The target is the ribonuclease P protein component from the Patescibacteria group.

Target sequence: MIPKDKRLISKKDFSRVFSKGRIFHGRGLSAKICRNSLEFSRFGLVISTKVSKKAVLRNKARRRLRSIVGRLLPSIKGNQDVAILARKEVLDMTFEQIETSTIHLLEKVGLLKSGDQP

Starting binder: NKELKRVIRNRNFLFSILADVDDPEIKKKVKKLRKKSEKAFKKYGPDDPKLLKALEKVLQELIDILYDANGMGQ

Backbone model:
């Protein structure tokens, strides 16, 4: 659901975000964020092995986050590379709770466009 | 030292993320990197620029492990 050009794909860009980026914490989620030189923001989704040993559960969490971020893209400001990290708590959250947490995290970072209300 | 504090904080974050990895090859790499980081602190003083360089290398290797393990870019 996230367009390929808005994915944080390259190892170089991923490394920059984790080595230079700021960290923000929310419910079940953390974000590492670093300014880029693009007109748009890019997203990488990290599901920690601490979330589950089972790939099925990690893939479910990844799919849910991908869907949420994809739907929010029109409301997201540009110029940021973002790695969203899921913690084990997400397995105990509903889709709506994860969505609310994602919105709050993006608001805290200052990435939501004016007029987007929780 | 602002830059050293940032590298140490990010290194600790990566170790925390990778602490319970169930893959034997990843566990071995992380254990080796913990030892490498500890040796750097024993070898270099806090003001030695070689400490920062050594820790930046450890941090980069941890980041590479995370990138590979999680299939970033999907």
């Amino acid at each position: 659901m996230i367009p390929k050009d808005k994915r944080l794909i390259s190892k170089k860009d991923f490394s920059r975000v984790f080595s230079k980026g700021r960290i923000f914490h929310g419910r079940g989620l953390s974000a590492k964020i670093c300014r880029n030189s693009l007109e748009f923001s890019r997203f990488g989704l990290v599901i920690s092995t601490k979330v589950s040993k089972k790939a099925v559960l990690r893939n479910k969490a990844r799919r849910r986050l991908r869907s949420i971020v994809g739907r929010l893209l029109p409301s997201i400001k540009g110029n940021q590379d973002v790695a969203i990290l899921a913690r084990k708590e997400v397995l105990d959250m509903t889709f709506e709770q994860i969505e609310t947490s994602t919105i709050h995290l993006l608001e805290k970072v200052g990435l939501l466009k004016s007029g987007d209300q929780p | 030292n602002k830059e050293l504090k940032r590298v140490i904080r990010n290194r600790n974050f990566l170790f925390s993320i990778l602490a319970d990895v169930d893959d034997p090859e990843i566990k071995k790499k992380v254990k080796k990197l913990r030892k490498k980081s500890e040796k750097a602190f024993k070898k270099y003083g806090p003001d030695d620029p070689k400490l920062l360089k050594a820790l930046e290398k450890v941090l980069q290797e941890l980041i590479d492990i995370l990138y590979d393990a999680n299939g970033m870019g999907q």

Nothing here was tested in the laboratory: all structures and effects on binding are a model's predictions.

## Round 1

Problem: What happens when the binder takes L to Y at position 14 (helix 1) and I to L at position 63 (helix 3)?

Solution: The variant is predicted to bind much more weakly. Y14 gains packing and a backbone hydrogen bond at target F18, which L14 only grazed. But L63 loses isoleucine's contact with target F14, and binder F13 leaves target F18. The reshaped side chains may fit this aromatic patch poorly, so the starting binder remains the best design so far.

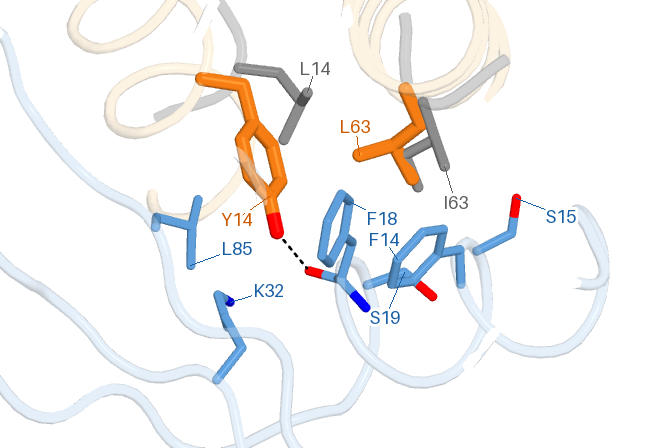
L to Y at position 14 and I to L at position 63 near target F14 and F18, with old side chains gray, new ones orange and target residues blue. Dashes in these pictures mark polar contacts in a single prediction; the text counts only contacts that most of the models share.

## Round 2

Problem: How does helix 3 fare with L to M at position 66 and Y to H at position 67?

Solution: The calculation strongly disfavors the pair. M66 loses target V46. Y67 lay against target I9, S10, K11 and F14, hydrogen bonding to the backbone of I9 and K11, whereas H67 only rests on K11 and F14. Histidine is probably too short to make those bonds.

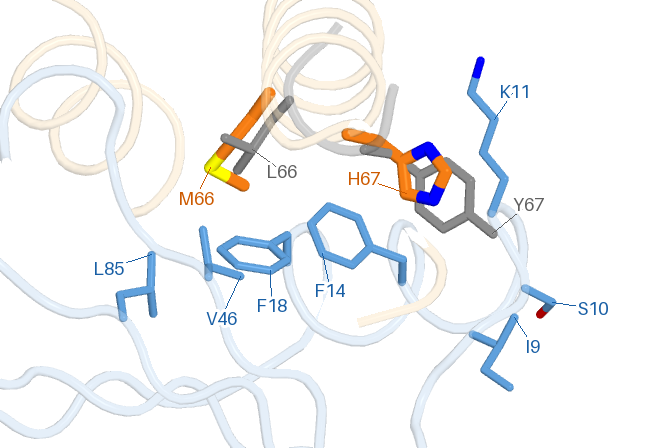
L to M at position 66 and Y to H at position 67, with target I9, K11, F14 and V46.

## Round 3

Problem: What follows from F to M at position 13 (helix 1) and D to S at position 22 (a loop)?

Solution: Predicted binding is about unchanged, and neither edit is kept. M13 retains target F18 and K32 but loses I23 and L85. S22 touches target K53 without aspartate's salt bridge. New hydrogen bonds, from binder I17 to target S48 and binder N70 to target R62, may compensate.

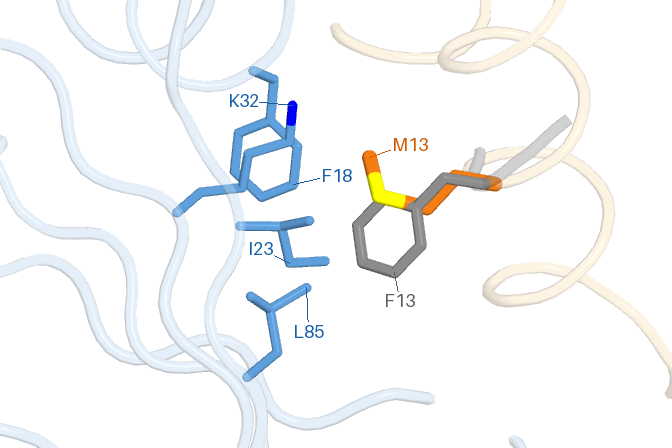
F to M at position 13, with target F18, I23, K32 and L85.

## Round 4

Problem: What do Q to L at position 60 and L to R at position 66 do in helix 3?

Solution: They are expected to hurt badly. The model cannot place this binder reliably, so only the old contacts offer clues. Leucine cannot replace the hydrogen bond from Q60 to target S15, and arginine would bring charge among the nonpolar target residues F14, F18 and V46.

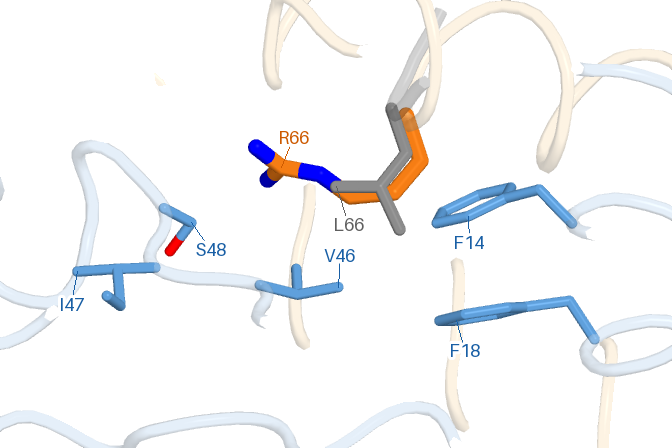
L to R at position 66, with target F14, F18 and V46.

## Round 5

Problem: How do N to T at position 10 (helix 1) and N to F at position 70 (helix 3) affect the design?

Solution: The result is inferior by the score. T10 still hydrogen bonds to target K32 but no longer to the backbone of S19. F70 trades target V46 for I47 and S48, while binder F13 shifts from target F18 and K32 toward H25 and S30. The new packing apparently fails to repay the losses.

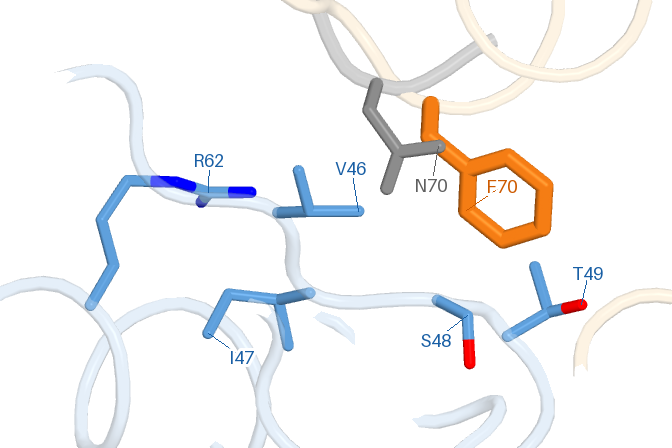
N to F at position 70, with target V46, I47 and S48.

## Round 6

Problem: What is the effect of A to R at position 19 (helix 1) with I to N at position 63 (helix 3)?

Solution: These edits are predicted to diminish binding sharply. A19 only brushed target K50, and R19 puts a like charge beside it. N63 gains hydrogen bonds to target S15 and S19 but loses F14. Repulsion and lost nonpolar contact could both contribute.

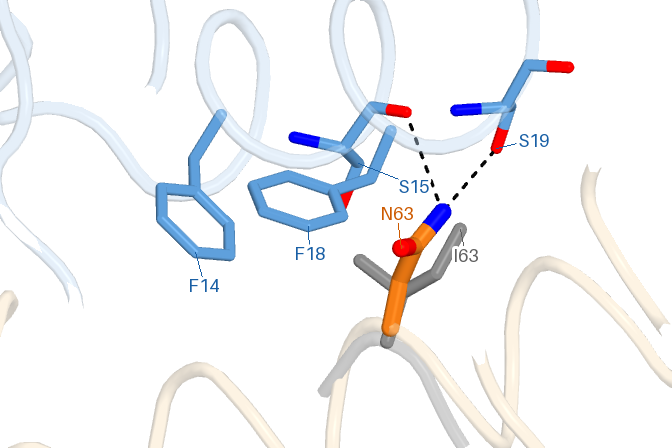
I to N at position 63, with target F14, S15, F18 and S19.

## Round 7

Problem: What comes of N to Y at position 10 (helix 1) and Y to R at position 67 (helix 3)?

Solution: The pair is heavily disfavored by the calculation. No dependable complex emerges. Tyrosine may be too bulky to bridge target S19 and K32 as N10 did, and R67 would replace an aromatic ring with positive charge near target K11.

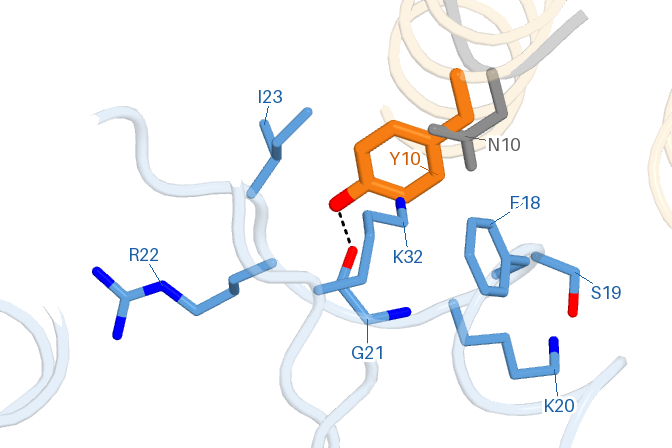
N to Y at position 10, with target F18, S19 and K32.

## Round 8

Problem: How does the binder respond to L to R at position 14 (helix 1) and V to L at position 21 (a loop)?

Solution: Much weaker binding is predicted, and the binder's placement is uncertain. L14 and V21 made only glancing contact with target F18 and T49, respectively. Larger side chains may lack room there, though no contacts confirm this.

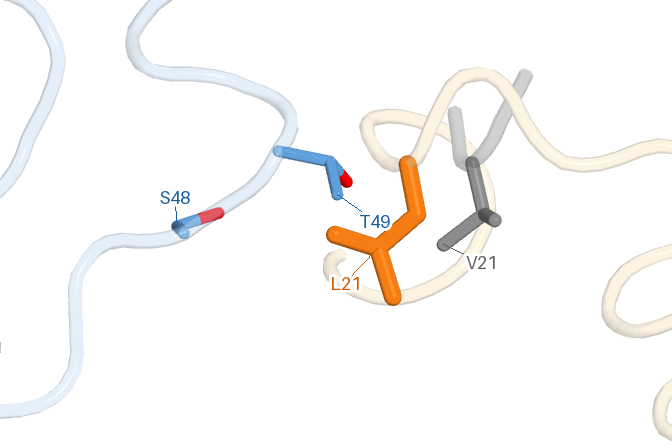
V to L at position 21 near target S48 and T49, with the variant laid onto the earlier design's pose.

## Round 9

Problem: What about F to Y at position 13 (helix 1) with N to R at position 70 (helix 3)?

Solution: By the score it is roughly a tie, so the starting binder stays. Y13 preserves the ring's contacts with target F18, I23, K32 and L85. R70 keeps target V46 and adds F14 and a backbone hydrogen bond with I47. Binder M72 loses target F14 and G44, perhaps cancelling that gain.

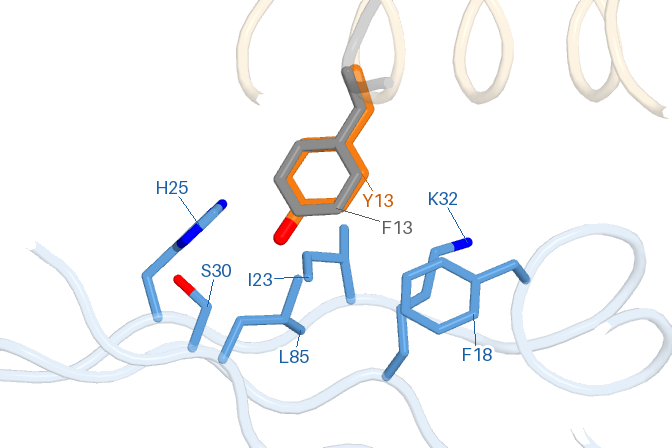
F to Y at position 13, with target F18, I23, K32 and L85.

## Round 10

Problem: What results from S to L at position 16 (helix 1) and D to E at position 22 (a loop)?

Solution: They are expected neither to help nor to hurt much, and both are dropped. L16 loses serine's backbone hydrogen bond to target K50, and E22 touches target K53 without the salt bridge. As in round 3, that bridge seems dispensable.

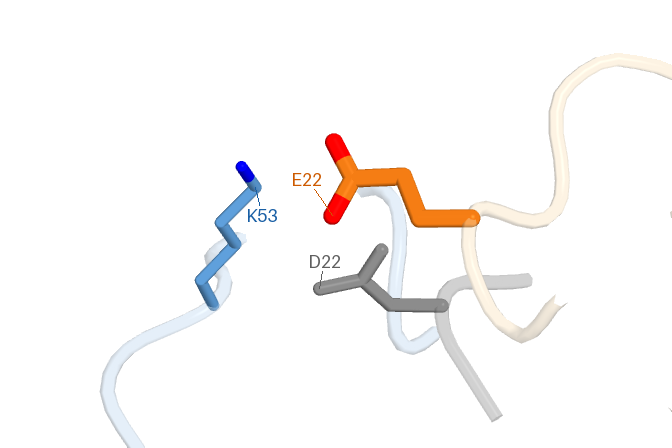
D to E at position 22, with target K53.

## Round 11

Problem: How do I to L at position 17 (helix 1) and I to E at position 63 (helix 3) perform?

Solution: The variant is predicted to bind more weakly. L17 keeps target L85 and adds a backbone hydrogen bond to S48. E63 hydrogen bonds to target S19 but loses F14, as L63 and N63 did, suggesting that isoleucine's fit against that ring matters. Binder D20 and L59 also lose packing.

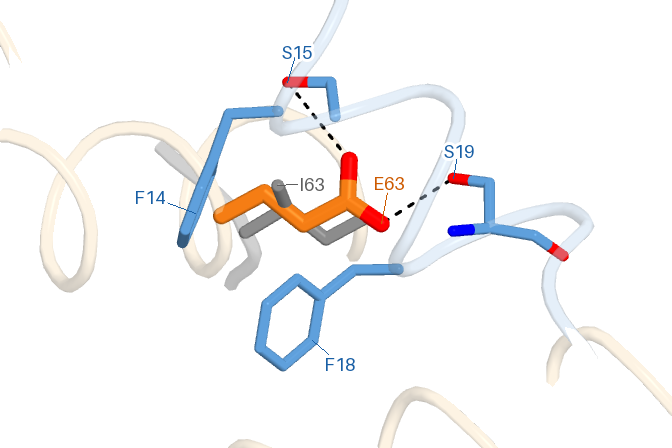
I to E at position 63, with target F14, S15, F18 and S19.

## Round 12

Problem: What happens in helix 3 with D to L at position 64 and Y to Q at position 67?

Solution: The design is far inferior by the score, and has no trustworthy docked structure. D64 only skimmed target K11 and S15, whereas Y67 was closely engaged. Losing its ring against target F14 is a plausible cause, although the edits cannot be separated.

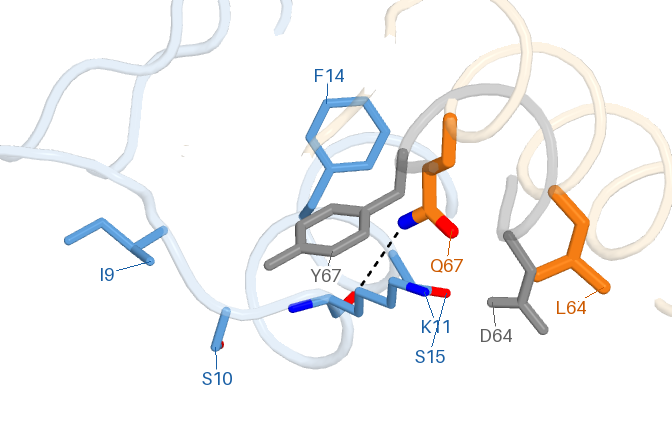
D to L at position 64 and Y to Q at position 67, with target K11, F14 and S15.

## Round 13

Problem: What do L to W at position 66 and Y to E at position 67 bring to helix 3?

Solution: A steep drop in binding is predicted. The model finds no convincing arrangement. Tryptophan may overfill leucine's place among target F14, F18 and V46, and glutamate, though opposite in charge to target K11, lacks tyrosine's broad packing surface.

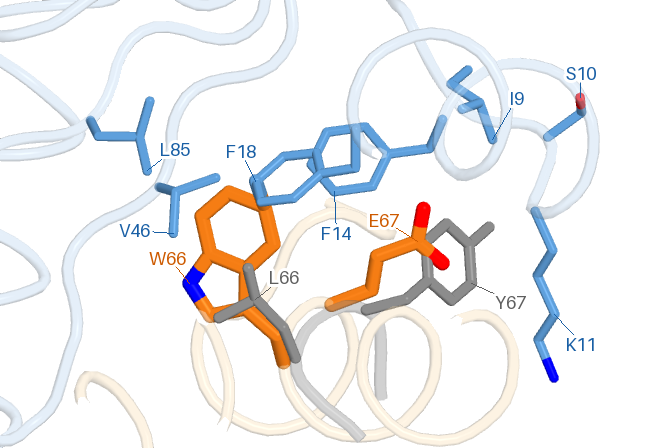
L to W at position 66 and Y to E at position 67, with target K11, F14, F18 and V46.

## Round 14

Problem: How does the design fare with A to L at position 69 (helix 3) and M to I at position 72 (the following loop)?

Solution: It is predicted to bind more tightly and becomes the best design so far. L69 just reaches target T49, where alanine had no lasting contact. I72 keeps target F14 and exchanges G44, L45 and V46 for I9. Binder R6 and S16 lose hydrogen bonds, so the contacts do not readily explain the gain.

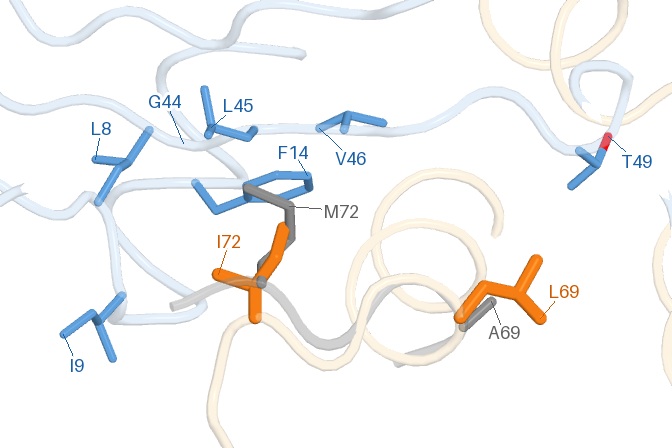
A to L at position 69 and M to I at position 72, with target I9, F14, V46 and T49.

## Round 15

Problem: What follows in helix 3 from L to I at position 66 and L to I at position 69?

Solution: The calculation shows no real preference, so the round 14 design stands. I66 holds target F14 and V46 but loses F18, and I69 grazes target T49 as before. Binder L14 replaces binder F13 against target F18. These similarly sized side chains seem merely to redistribute the packing.

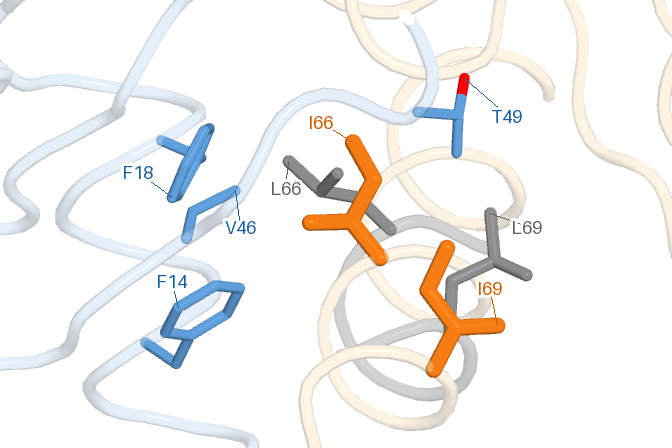
L to I at positions 66 and 69, with target F14, F18, V46 and T49.

## Round 16

Problem: What is the effect of Q to Y at position 60 and Y to W at position 67, both in helix 3?

Solution: The pair is expected to hurt. Y60 lies against target S15 and S19, its hydrogen bond moving from the former to the latter. W67 preserves tyrosine's packing but not its bonds to the target backbone at I9 and K11, suggesting that a ring alone is insufficient. Binder R6 also approaches the like charge of target K20.

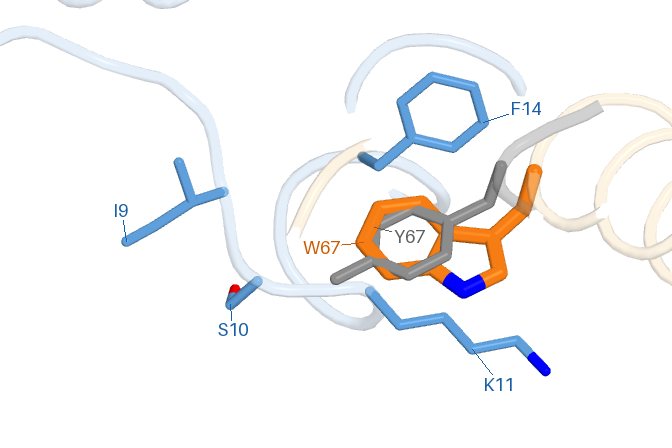
Y to W at position 67, with target I9, S10, K11 and F14.

## Round 17

Problem: What comes of R to Q at position 6 (helix 1) and V to A at position 21 (a loop)?

Solution: The edits are predicted to boost binding, and both enter the best design so far. R6 had only grazed target S19 and K20, while Q6 hydrogen bonds to the S19 backbone and carries no charge to repel K20. A21 retains valine's contact with target T49. Its smaller size may let binder I17 form its new backbone hydrogen bonds with target S48 and T49.

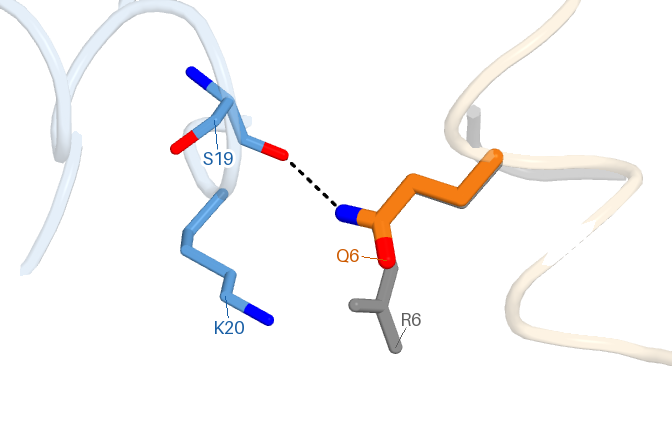
R to Q at position 6, with target S19 and K20.

## Round 18

Problem: How do L to A at position 14 (helix 1) and L to I at position 66 (helix 3) affect the design?

Solution: The calculation strongly favors them, giving a new best design so far. A14 sits against target F18, which leucine only brushed, and I66 keeps target F14, F18 and V46. Binder I17 gains target F18 and V46, and binder S16 hydrogen bonds to target K50, although binder Y67 loses its bond to target K11.

Less bulk at 14 may let helix 1 settle closer, consistent with the losses for tyrosine and arginine there. I66 brought no gain in round 15, but its companion edit and background differed, so A14 cannot take sole credit.

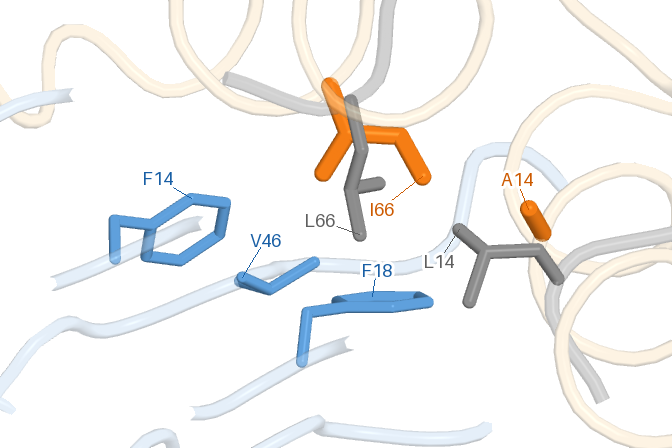
L to A at position 14 and L to I at position 66, with target F14, F18 and V46.

## Round 19

Problem: What happens with N to Q at position 70 (helix 3) and G to V at position 73 (the following loop)?

Solution: They are predicted to diminish binding greatly and are not kept. By now N70 hydrogen bonds to target R62 and the backbone of I47, whereas the longer Q70 only touches target V46. V73 loses glycine's faint contact with target I9 and may restrict the loop. Binder S16, I17 and D20 also lose contacts.

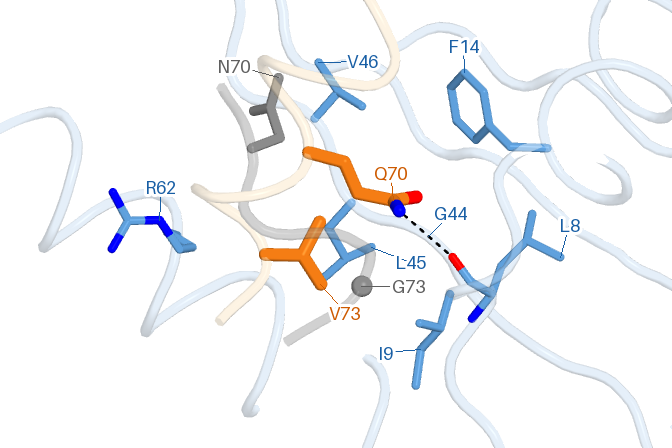
N to Q at position 70 and G to V at position 73, with target I9, V46 and R62.

## What the target wants

The best design overall comes from round 18 and is predicted to bind much more tightly than the start. It carries Q6, A14, A21, I66, L69 and I72.

Final binder: NKELKQVIRNRNFAFSILADADDPEIKKKVKKLRKKSEKAFKKYGPDDPKLLKALEKVLQELIDIIYDLNGIGQ

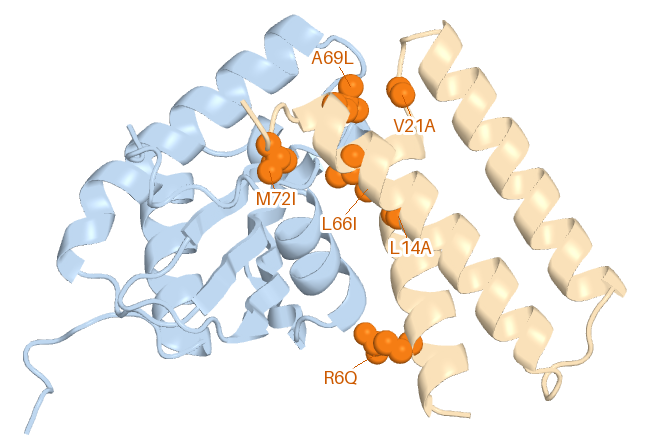
The whole final complex, with the target pale blue, the binder pale orange and side chains that differ from the start as orange spheres.

The predictions favor covering target F14, F18, V46 and L85 with well-fitted nonpolar side chains: binder F13, I17, I63, I66 and I72. Position 13 appears to accept tyrosine or methionine, and 66 suits isoleucine or leucine. Binder Y67 supplies both a ring against target F14 and a hydrogen bond to the target I9 backbone. Every variant replacing I63 or Y67 fares worse, though always alongside another edit.

Around this core, the predictions favor polar partners: binder N10 for target S19 and K32, binder Q60 for target S15, and binder N70 for target I47 and R62. They also favor small residues at binder positions 14 and 21, where helix 1 and its loop approach target F18 and T49. They argue against bulk at those sites, charged or oversized residues at 63 and 66, and positive charge beside target K20 or K50.